Mutating a nanobody against 7,8-dihydroneopterin aldolase

The starting design is a 119-residue nanobody (VHH) with no confident pose on its target, the folate-pathway enzyme 7,8-dihydroneopterin aldolase from Bacteroidota. All structures and binding effects here are predictions, and none is measured.

Target sequence: MLTVHLEDLVFHAHHGVYSGESAVGNSFQVSLSVSYDEENIKLNDLQNVINYEELYNIVKKRMAIPMPLLEEVAESIIRKIRHEYAKIKKVSITILKLNAPIEGIHGKVGITLTKKFD

Starting nanobody: EVQLLESGGGLVQPGGSLRLSCAASGRTFSTYSMAWFRQAPGKERELVSEINTYGSTFYADSVKGRFTISRDNSKNTLYLQMNSLKPEDTAVYYCNAENFRDDDFLDYWGQGTLVTVSS

Here is the predicted structure of the unmutated complex.
Amino acid sequence: MLTVHLEDLVFHAHHGVYSGESAVGNSFQVSLSVSYDEENIKLNDLQNVINYEELYNIVKKRMAIPMPLLEEVAESIIRKIRHEYAKIKKVSITILKLNAPIEGIHGKVGITLTKKFD
Amino acid sequence: EVQLLESGGGLVQPGGSLRLSCAASGRTFSTYSMAWFRQAPGKERELVSEINTYGSTFYADSVKGRFTISRDNSKNTLYLQMNSLKPEDTAVYYCNAENFRDDDFLDYWGQGTLVTVSS
């Protein structure tokens, strides 16, 4: 099983439902792991390797589309990755809001969504 | 640059059908993942359907079984066949093209075509 990692990517984006949050935006930290069976990869065909730059571009585009729930953003990213790469066995994405405008919270808050495919 | 032009929108009664077209000009159409989005008044733009460069398709749950996406690379045209239309399908429909595998990752949007489903 080969896993491609994108760790601690930072984006400025406009996700959320709170007043002012969607207008001003916030900083989000995204970590992604994509796993597939390396036995299906021909050693002399680099096009069969999932490229982390392509994964980054998928994340970047989906993070630029405002959504009220981080779960919706995460599902959108996983769906696109699965749509483009049929050989994937597992995808896990973590999206954290870095400076949540919630009284008493001084850390990161967010979600992780994990999907497995047969 | 890719320019996208939607057509085929209009007024239709509930249960009716429409076929949307999106003509692409400019760069090679066959290298783009194509999608239809829609935006109803007062709502955010939402994904309706997607077709990648290999012909694999995706449909939002709200349209699955009623809408069919297709592409004709020889005519540089994307289609959306919309059957069994409901008032909830009323929106401006946008064509979208992207190629995330290129160093110049850019996406393109059309101007939109209005679909109104009303008796």

Numbering runs sequentially along each chain, without an antibody scheme. Each step mutates the parent sequence, the best binder so far, and is compared with it.

1. Binding of the target after p.Asn52His in CDR2 and p.Arg101Asp in CDR3 is predicted to deteriorate. One mutation adds a ring and the other reverses a charge, but neither design docks convincingly, so contacts cannot explain the loss.

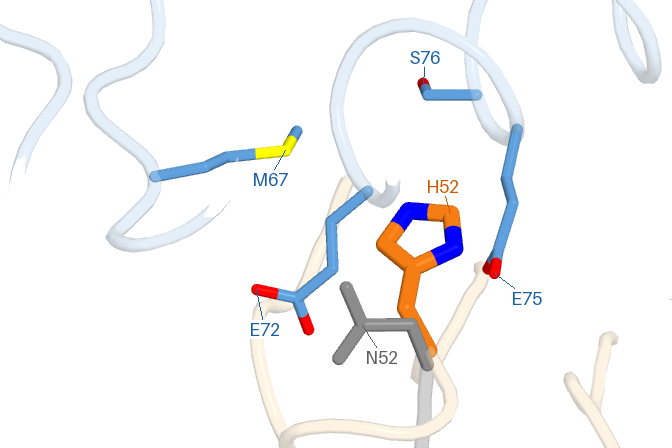
p.Asn52His near target Met67, Glu72, Glu75 and Ser76, with the parent overlaid on the new pose (old side chains gray, new ones orange, target residues blue). In every panel, a dashed line is a polar contact in that particular model; the discussion ignores those that don't recur across predictions.

2. Binding is evaluated for p.Glu50Tyr in CDR2 and p.Asp102Leu in CDR3, which are predicted to hurt it. Replacing two acids with more hydrophobic side chains leaves the placement uncertain, with no dependable contacts to interpret.

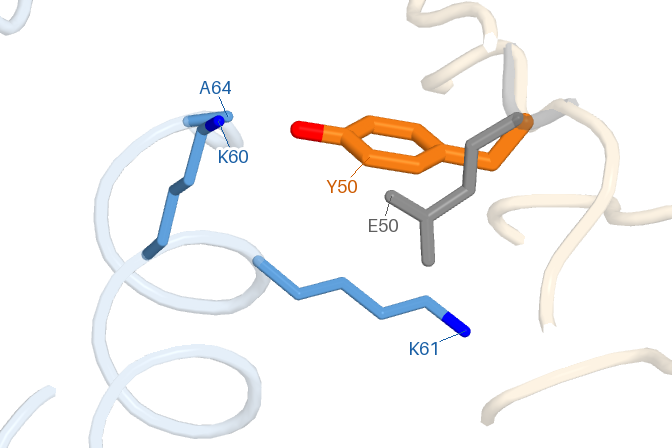
p.Glu50Tyr near target Lys60, Lys61 and Ala64, with the parent overlaid on the new pose.

3. According to the prediction, p.Phe58Lys in CDR2 makes the binder worse at holding the target. A positive charge replaces an aromatic ring, and the nanobody still finds no clear site. The starting design remains the parent sequence.

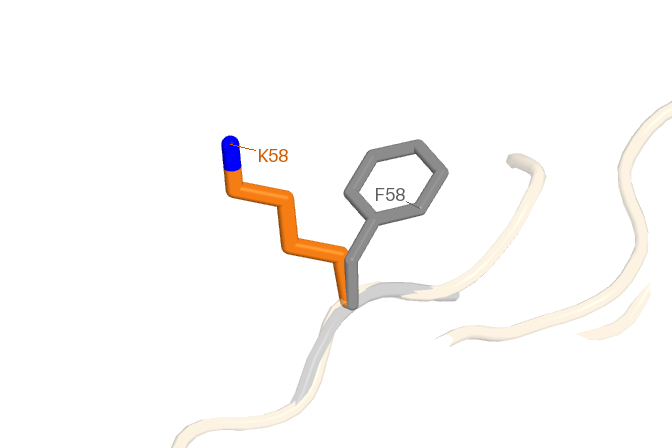
p.Phe58Lys, with no target residue close enough to draw.

4. Following p.Phe100Asn and p.Phe105Tyr in CDR3, the modelled complex is less stable. Both mutations make the loop more polar, but without a reliable pose the cause stays open.

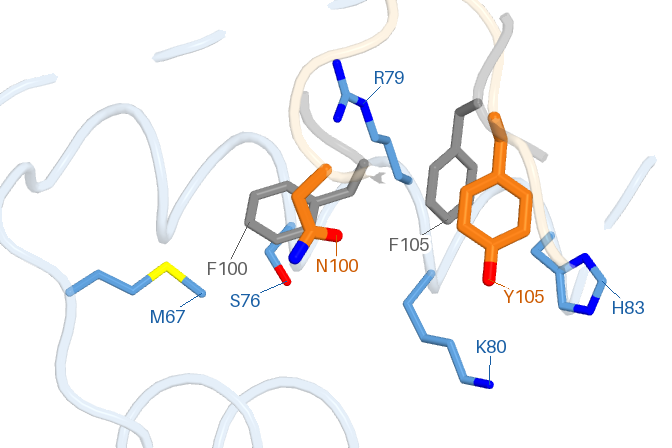
p.Phe100Asn and p.Phe105Tyr near target Met67, Ser76, Arg79, Lys80 and His83, with the parent overlaid on the new pose.

5. Predicted binding improves after p.Phe58Asp in CDR2. The nanobody now settles on the target, with Asp58 forming a salt bridge to target Arg79. Charge pairing probably helps anchor it, which fits the poorer result with lysine here. This variant becomes the parent sequence.

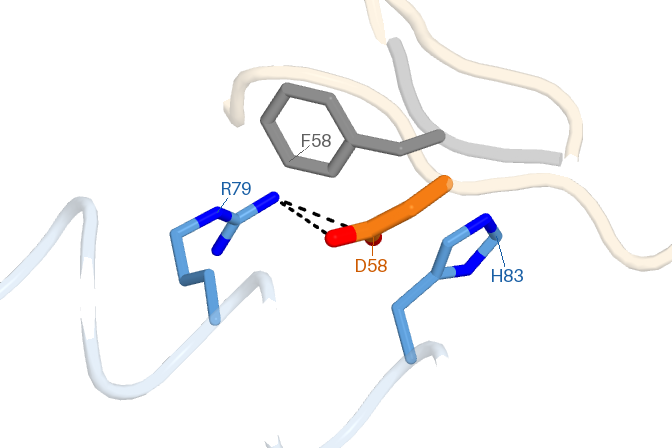
p.Phe58Asp with target Arg79 and His83.

6. Binding is evaluated for p.Glu50Tyr and p.Tyr59Asn in CDR2, which are predicted to hurt it badly. In the parent, Glu50 forms salt bridges with target Arg62 and Lys80 and rests against His83, while the backbone of binder Tyr59 hydrogen-bonds to target Arg79. The variant has no dependable pose. Losing the acid is a plausible cause, though the mutations are not separated.

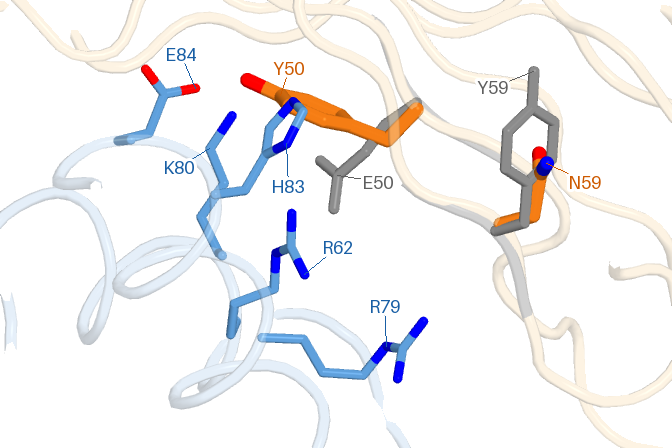
p.Glu50Tyr and p.Tyr59Asn overlaid on the parent's pose, near target Arg62, Arg79, Lys80, His83 and Glu84.

7. According to the prediction, p.Glu50Thr in CDR2 and p.Phe105Trp in CDR3 make the binder much worse at holding the target. Docking again becomes uncertain. Threonine cannot replace Glu50's salt bridges, and tryptophan may be too bulky where Phe105 lies against target Asn57 and Lys61.

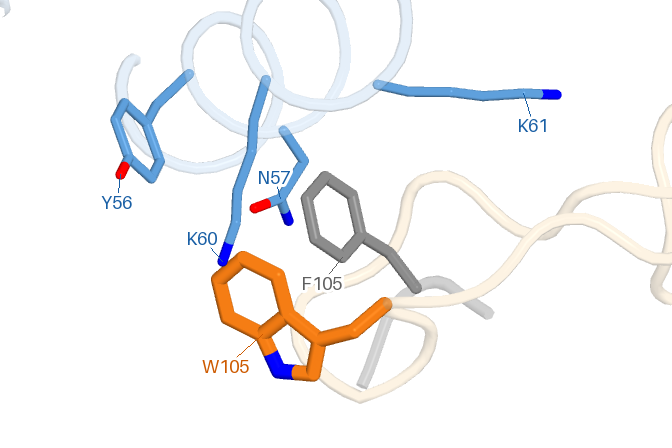
p.Phe105Trp overlaid on the parent's pose, near target Tyr56, Asn57, Lys60 and Lys61.

8. Following p.Asp102Ser and p.Asp103Glu in CDR3, the modelled complex is more stable. Residue 102 only grazes target Asn57 before and after, and residue 103 makes no lasting contact. Binder Arg101, however, gains a hydrogen bond to the backbone of target Glu84, suggesting an indirect effect on the loop. Both mutations enter the parent sequence.

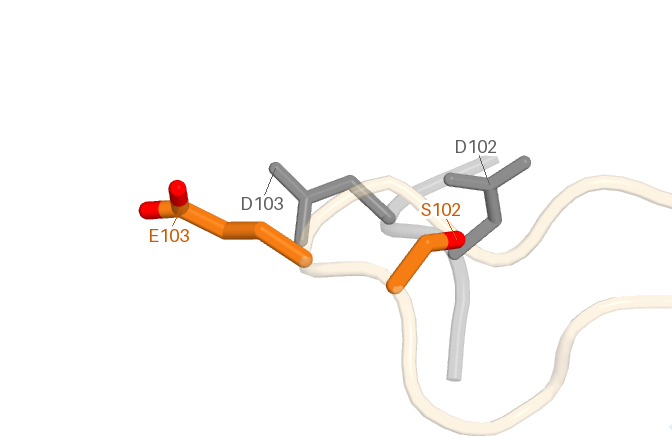
p.Asp102Ser and p.Asp103Glu, with no target residue close enough to draw.

9. Predicted binding deteriorates sharply after p.Arg101Pro in CDR3. Arg101 packs against target Glu54, forms salt bridges with Glu54 and Glu84, and hydrogen-bonds to the Glu84 backbone. With proline, no clear pose survives, probably because it removes the charge and hydrogen-bond donors while constraining the loop.

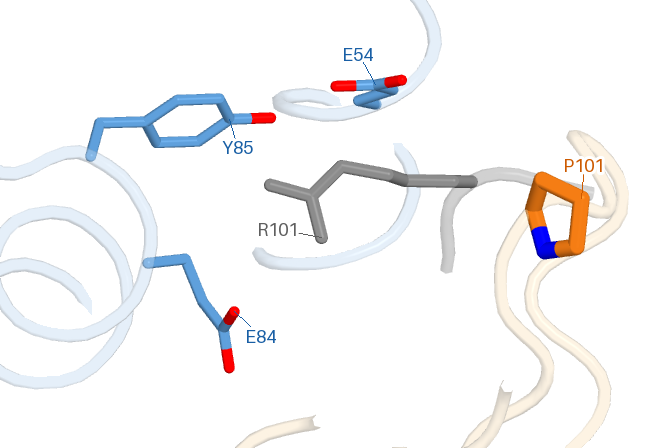
p.Arg101Pro overlaid on the parent's pose, near target Glu54, Glu84 and Tyr85.

10. Binding is evaluated for p.Ile51Val in CDR2 and p.Asp107Thr in CDR3, which are predicted to hurt it greatly. Ile51 merely brushes target His83, whereas Asp107 lies against target Lys61 and forms a salt bridge with it. The variant cannot be placed reliably. The missing charge may matter, though the smaller valine could also disturb CDR2.

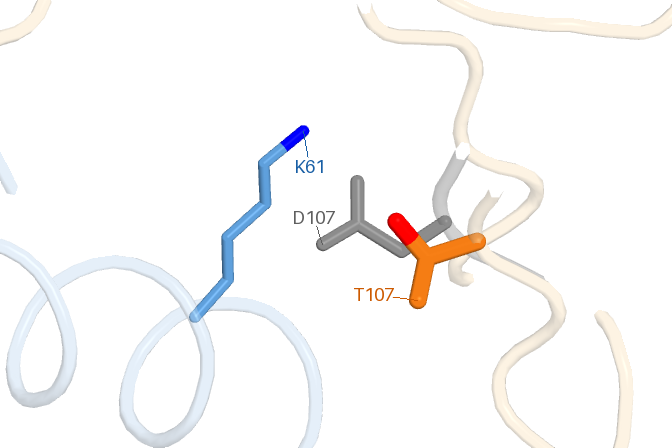
p.Asp107Thr with target Lys61.

11. According to the prediction, p.Asn52His in CDR2 and p.Phe100Met in CDR3 make the binder far worse at holding the target. Asn52 rests on target His83 and hydrogen-bonds to its backbone. Phe100 nestles among target Glu54, Ile58, Lys80 and Glu84, its own backbone bonding to Asn57. The pose becomes doubtful, perhaps because histidine crowds the first site or flexible methionine fills the second poorly.

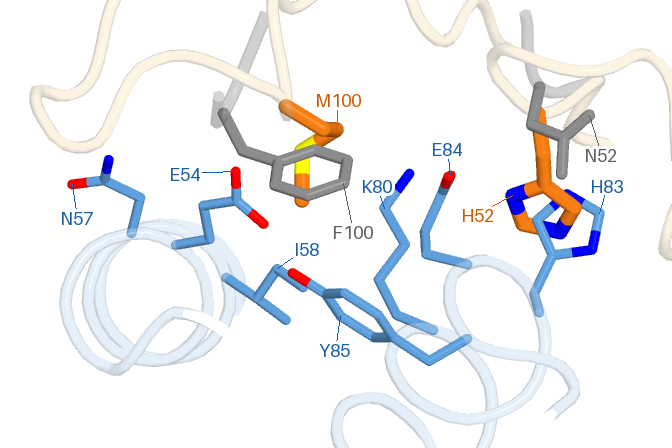
p.Asn52His and p.Phe100Met overlaid on the parent's pose, near target Glu54, Asn57, Ile58, Lys80, His83, Glu84 and Tyr85.

12. Following p.Asp107Asn in CDR3, the modelled complex is less stable. Asparagine still lies against target Lys61 but cannot form the salt bridge, and binder Arg101 loses its hydrogen bond to target Glu84. Because the shape hardly changes, this points to the value of negative charge at 107.

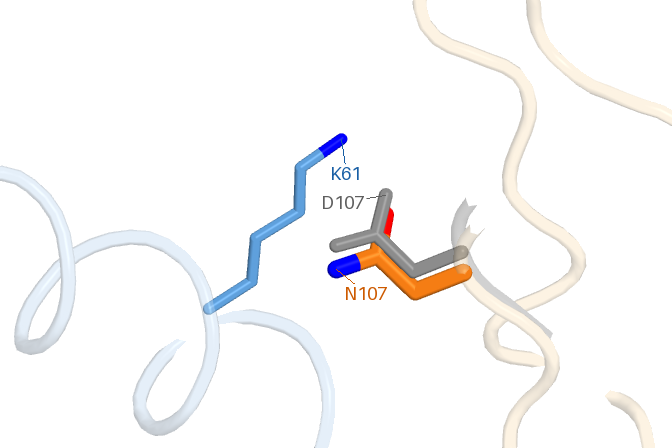
p.Asp107Asn with target Lys61.

13. Binding of the target after p.Tyr32Phe in CDR1 and p.Ser56Thr in CDR2 is predicted to improve. Residue 32 makes no persistent contact in either form. Residue 56 trades a backbone hydrogen bond to target His83 for packing against it, plausibly through threonine's extra methyl group. Binder framework Asp61 also gains a salt bridge with target Arg79. The pair joins the parent sequence, with the credit unassigned.

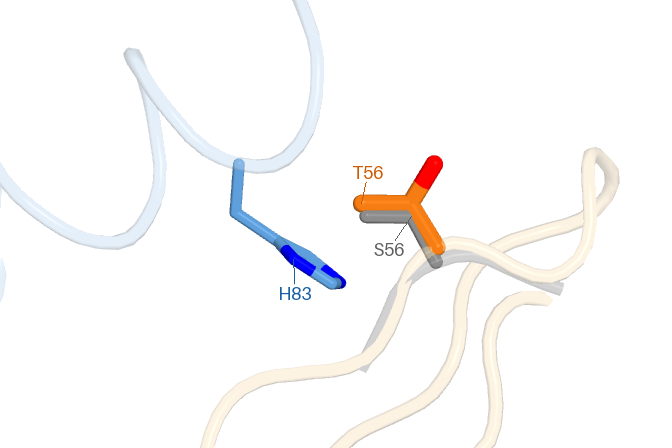
p.Ser56Thr with target His83.

14. Binding is evaluated for p.Tyr59Phe in CDR2 and p.Phe105Ile in CDR3, which are predicted to hurt it. Residue 59 keeps its backbone hydrogen bond to target Arg79. Ile105 still touches target Asn57 but no longer Lys61, and binder Arg101 loses its hydrogen bond to target Glu84. The smaller side chain at 105 may cover this surface less well.

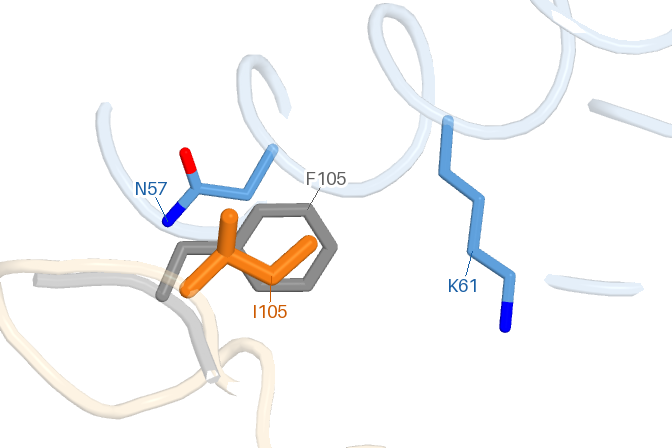
p.Phe105Ile with target Asn57 and Lys61.

15. According to the prediction, p.Thr31Leu and p.Ser33Val in CDR1 make the binder much worse at holding the target. Thr31 has no regular target partner, but Ser33 hydrogen-bonds to target Glu84. The variant lacks a settled pose, possibly because valine puts a nonpolar group beside that acid.

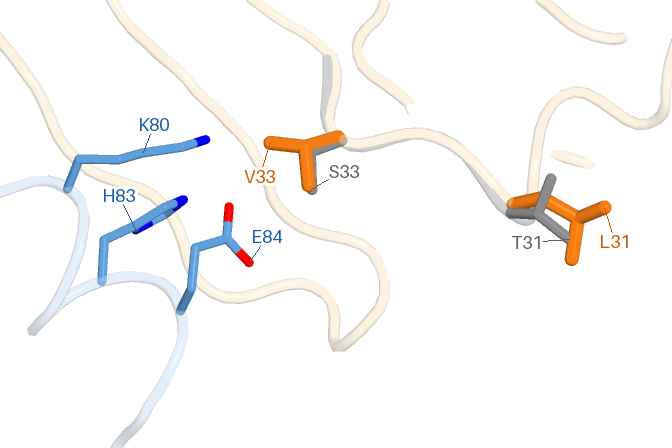
p.Thr31Leu and p.Ser33Val overlaid on the parent's pose, near target Lys80, His83 and Glu84.

16. Following p.Thr56Pro in CDR2 and p.Phe105Tyr in CDR3, the modelled complex is far less stable. Pro56 only skims target His83, and Tyr105 keeps target Asn57 but loses Lys61. Binder Asp61 also loses its salt bridge to target Arg79. These losses apparently outweigh a new hydrogen bond from binder Ser33 to target Lys80 and the separation of binder Glu98 from the like-charged target Glu84.

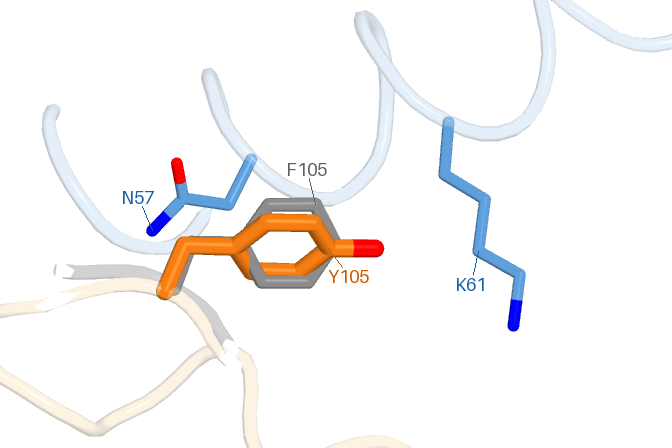
p.Phe105Tyr with target Asn57 and Lys61.

17. Predicted binding deteriorates steeply after p.Asn52Ile in CDR2 and p.Ser102Arg in CDR3. The nanobody docks differently: residue 52 leaves target His83 for Glu72, Glu75 and Ser76, and residue 102 swaps its light touch on target Asn57 for a backbone hydrogen bond to Lys115. Isoleucine cannot make asparagine's side-chain hydrogen bonds, which may contribute to the move.

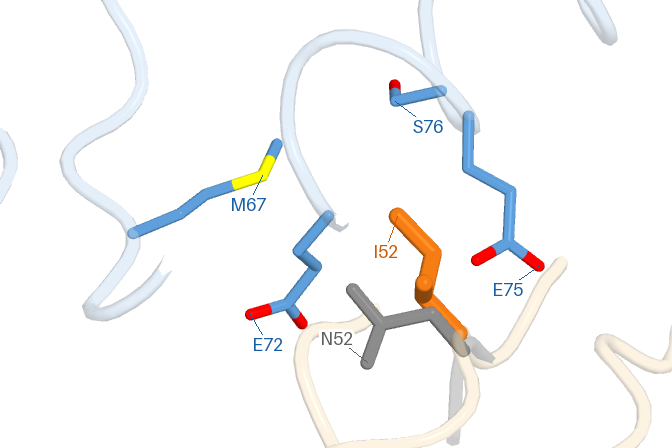
p.Asn52Ile near target Met67, Glu72, Glu75 and Ser76, with the parent overlaid on the new pose.

18. Binding is evaluated for p.Thr56Arg in CDR2 and p.Phe100Trp in CDR3, which are predicted to hurt it severely. In the parent, Thr56 rests on target His83, and Phe100 sits among target Glu54, Ile58, Glu84 and Tyr85. No trustworthy pose remains, and either larger side chain could overcrowd its site.

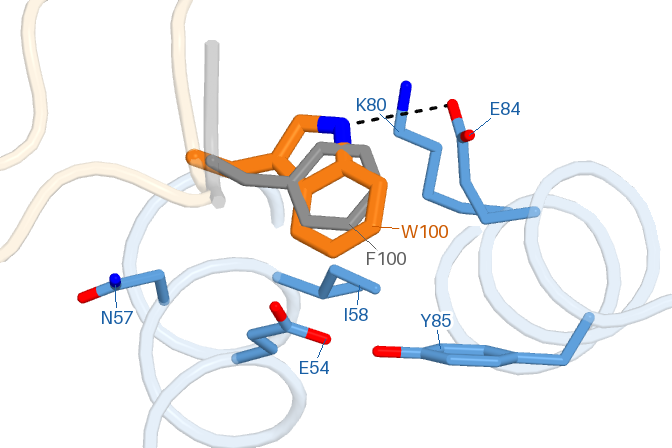
p.Phe100Trp near target Glu54, Asn57, Ile58, Lys80, Glu84 and Tyr85.

The best design comes from step 13 and carries p.Tyr32Phe, p.Ser56Thr, p.Phe58Asp, p.Asp102Ser and p.Asp103Glu. Its predicted binding is far better than that of the starting design, with moderate confidence in the interface.

Final nanobody: EVQLLESGGGLVQPGGSLRLSCAASGRTFSTFSMAWFRQAPGKERELVSEINTYGTTDYADSVKGRFTISRDNSKNTLYLQMNSLKPEDTAVYYCNAENFRSEDFLDYWGQGTLVTVSS

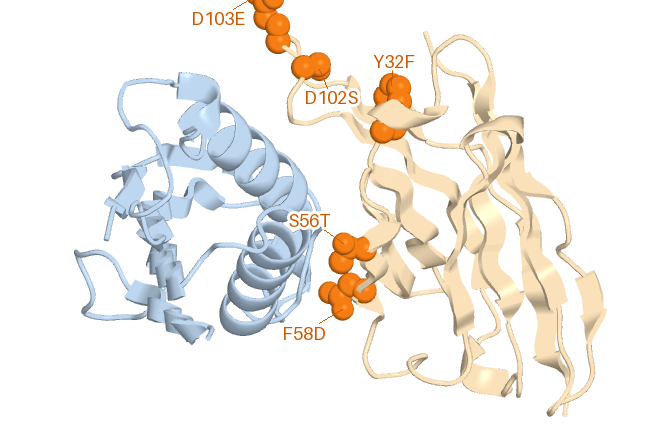
The final complex, with the target pale blue, the binder pale orange and side chains that differ from the start as orange spheres.

On this largely helical, highly charged target surface, the predictions favor acids facing the basic residues. Binder Asp58 and Asp61 pair with target Arg79, Glu50 with Arg62 and Lys80, Glu98 with Lys61 and Lys80, and Asp107 with Lys61. The target's acids suit binder Arg101, which pairs with Glu54, and Ser33, which hydrogen-bonds to Glu84. Single mutations support the choices at 58, 101 and 107; the rest relies on paired mutations or contacts alone.

The predictions also favor close fit: phenylalanine at binder position 100 beside target Ile58 and Tyr85, phenylalanine at 105 against Asn57 and Lys61, and compact, polar Asn52 and Thr56 around His83. Binder framework Phe37 and Glu44 add packing against target loop residues Ile65 and Pro66, respectively. The changes to avoid, on this computed evidence, are neutralizing the interface acids, replacing either CDR3 phenylalanine, adding bulk around target His83, and placing proline at binder positions 56 or 101.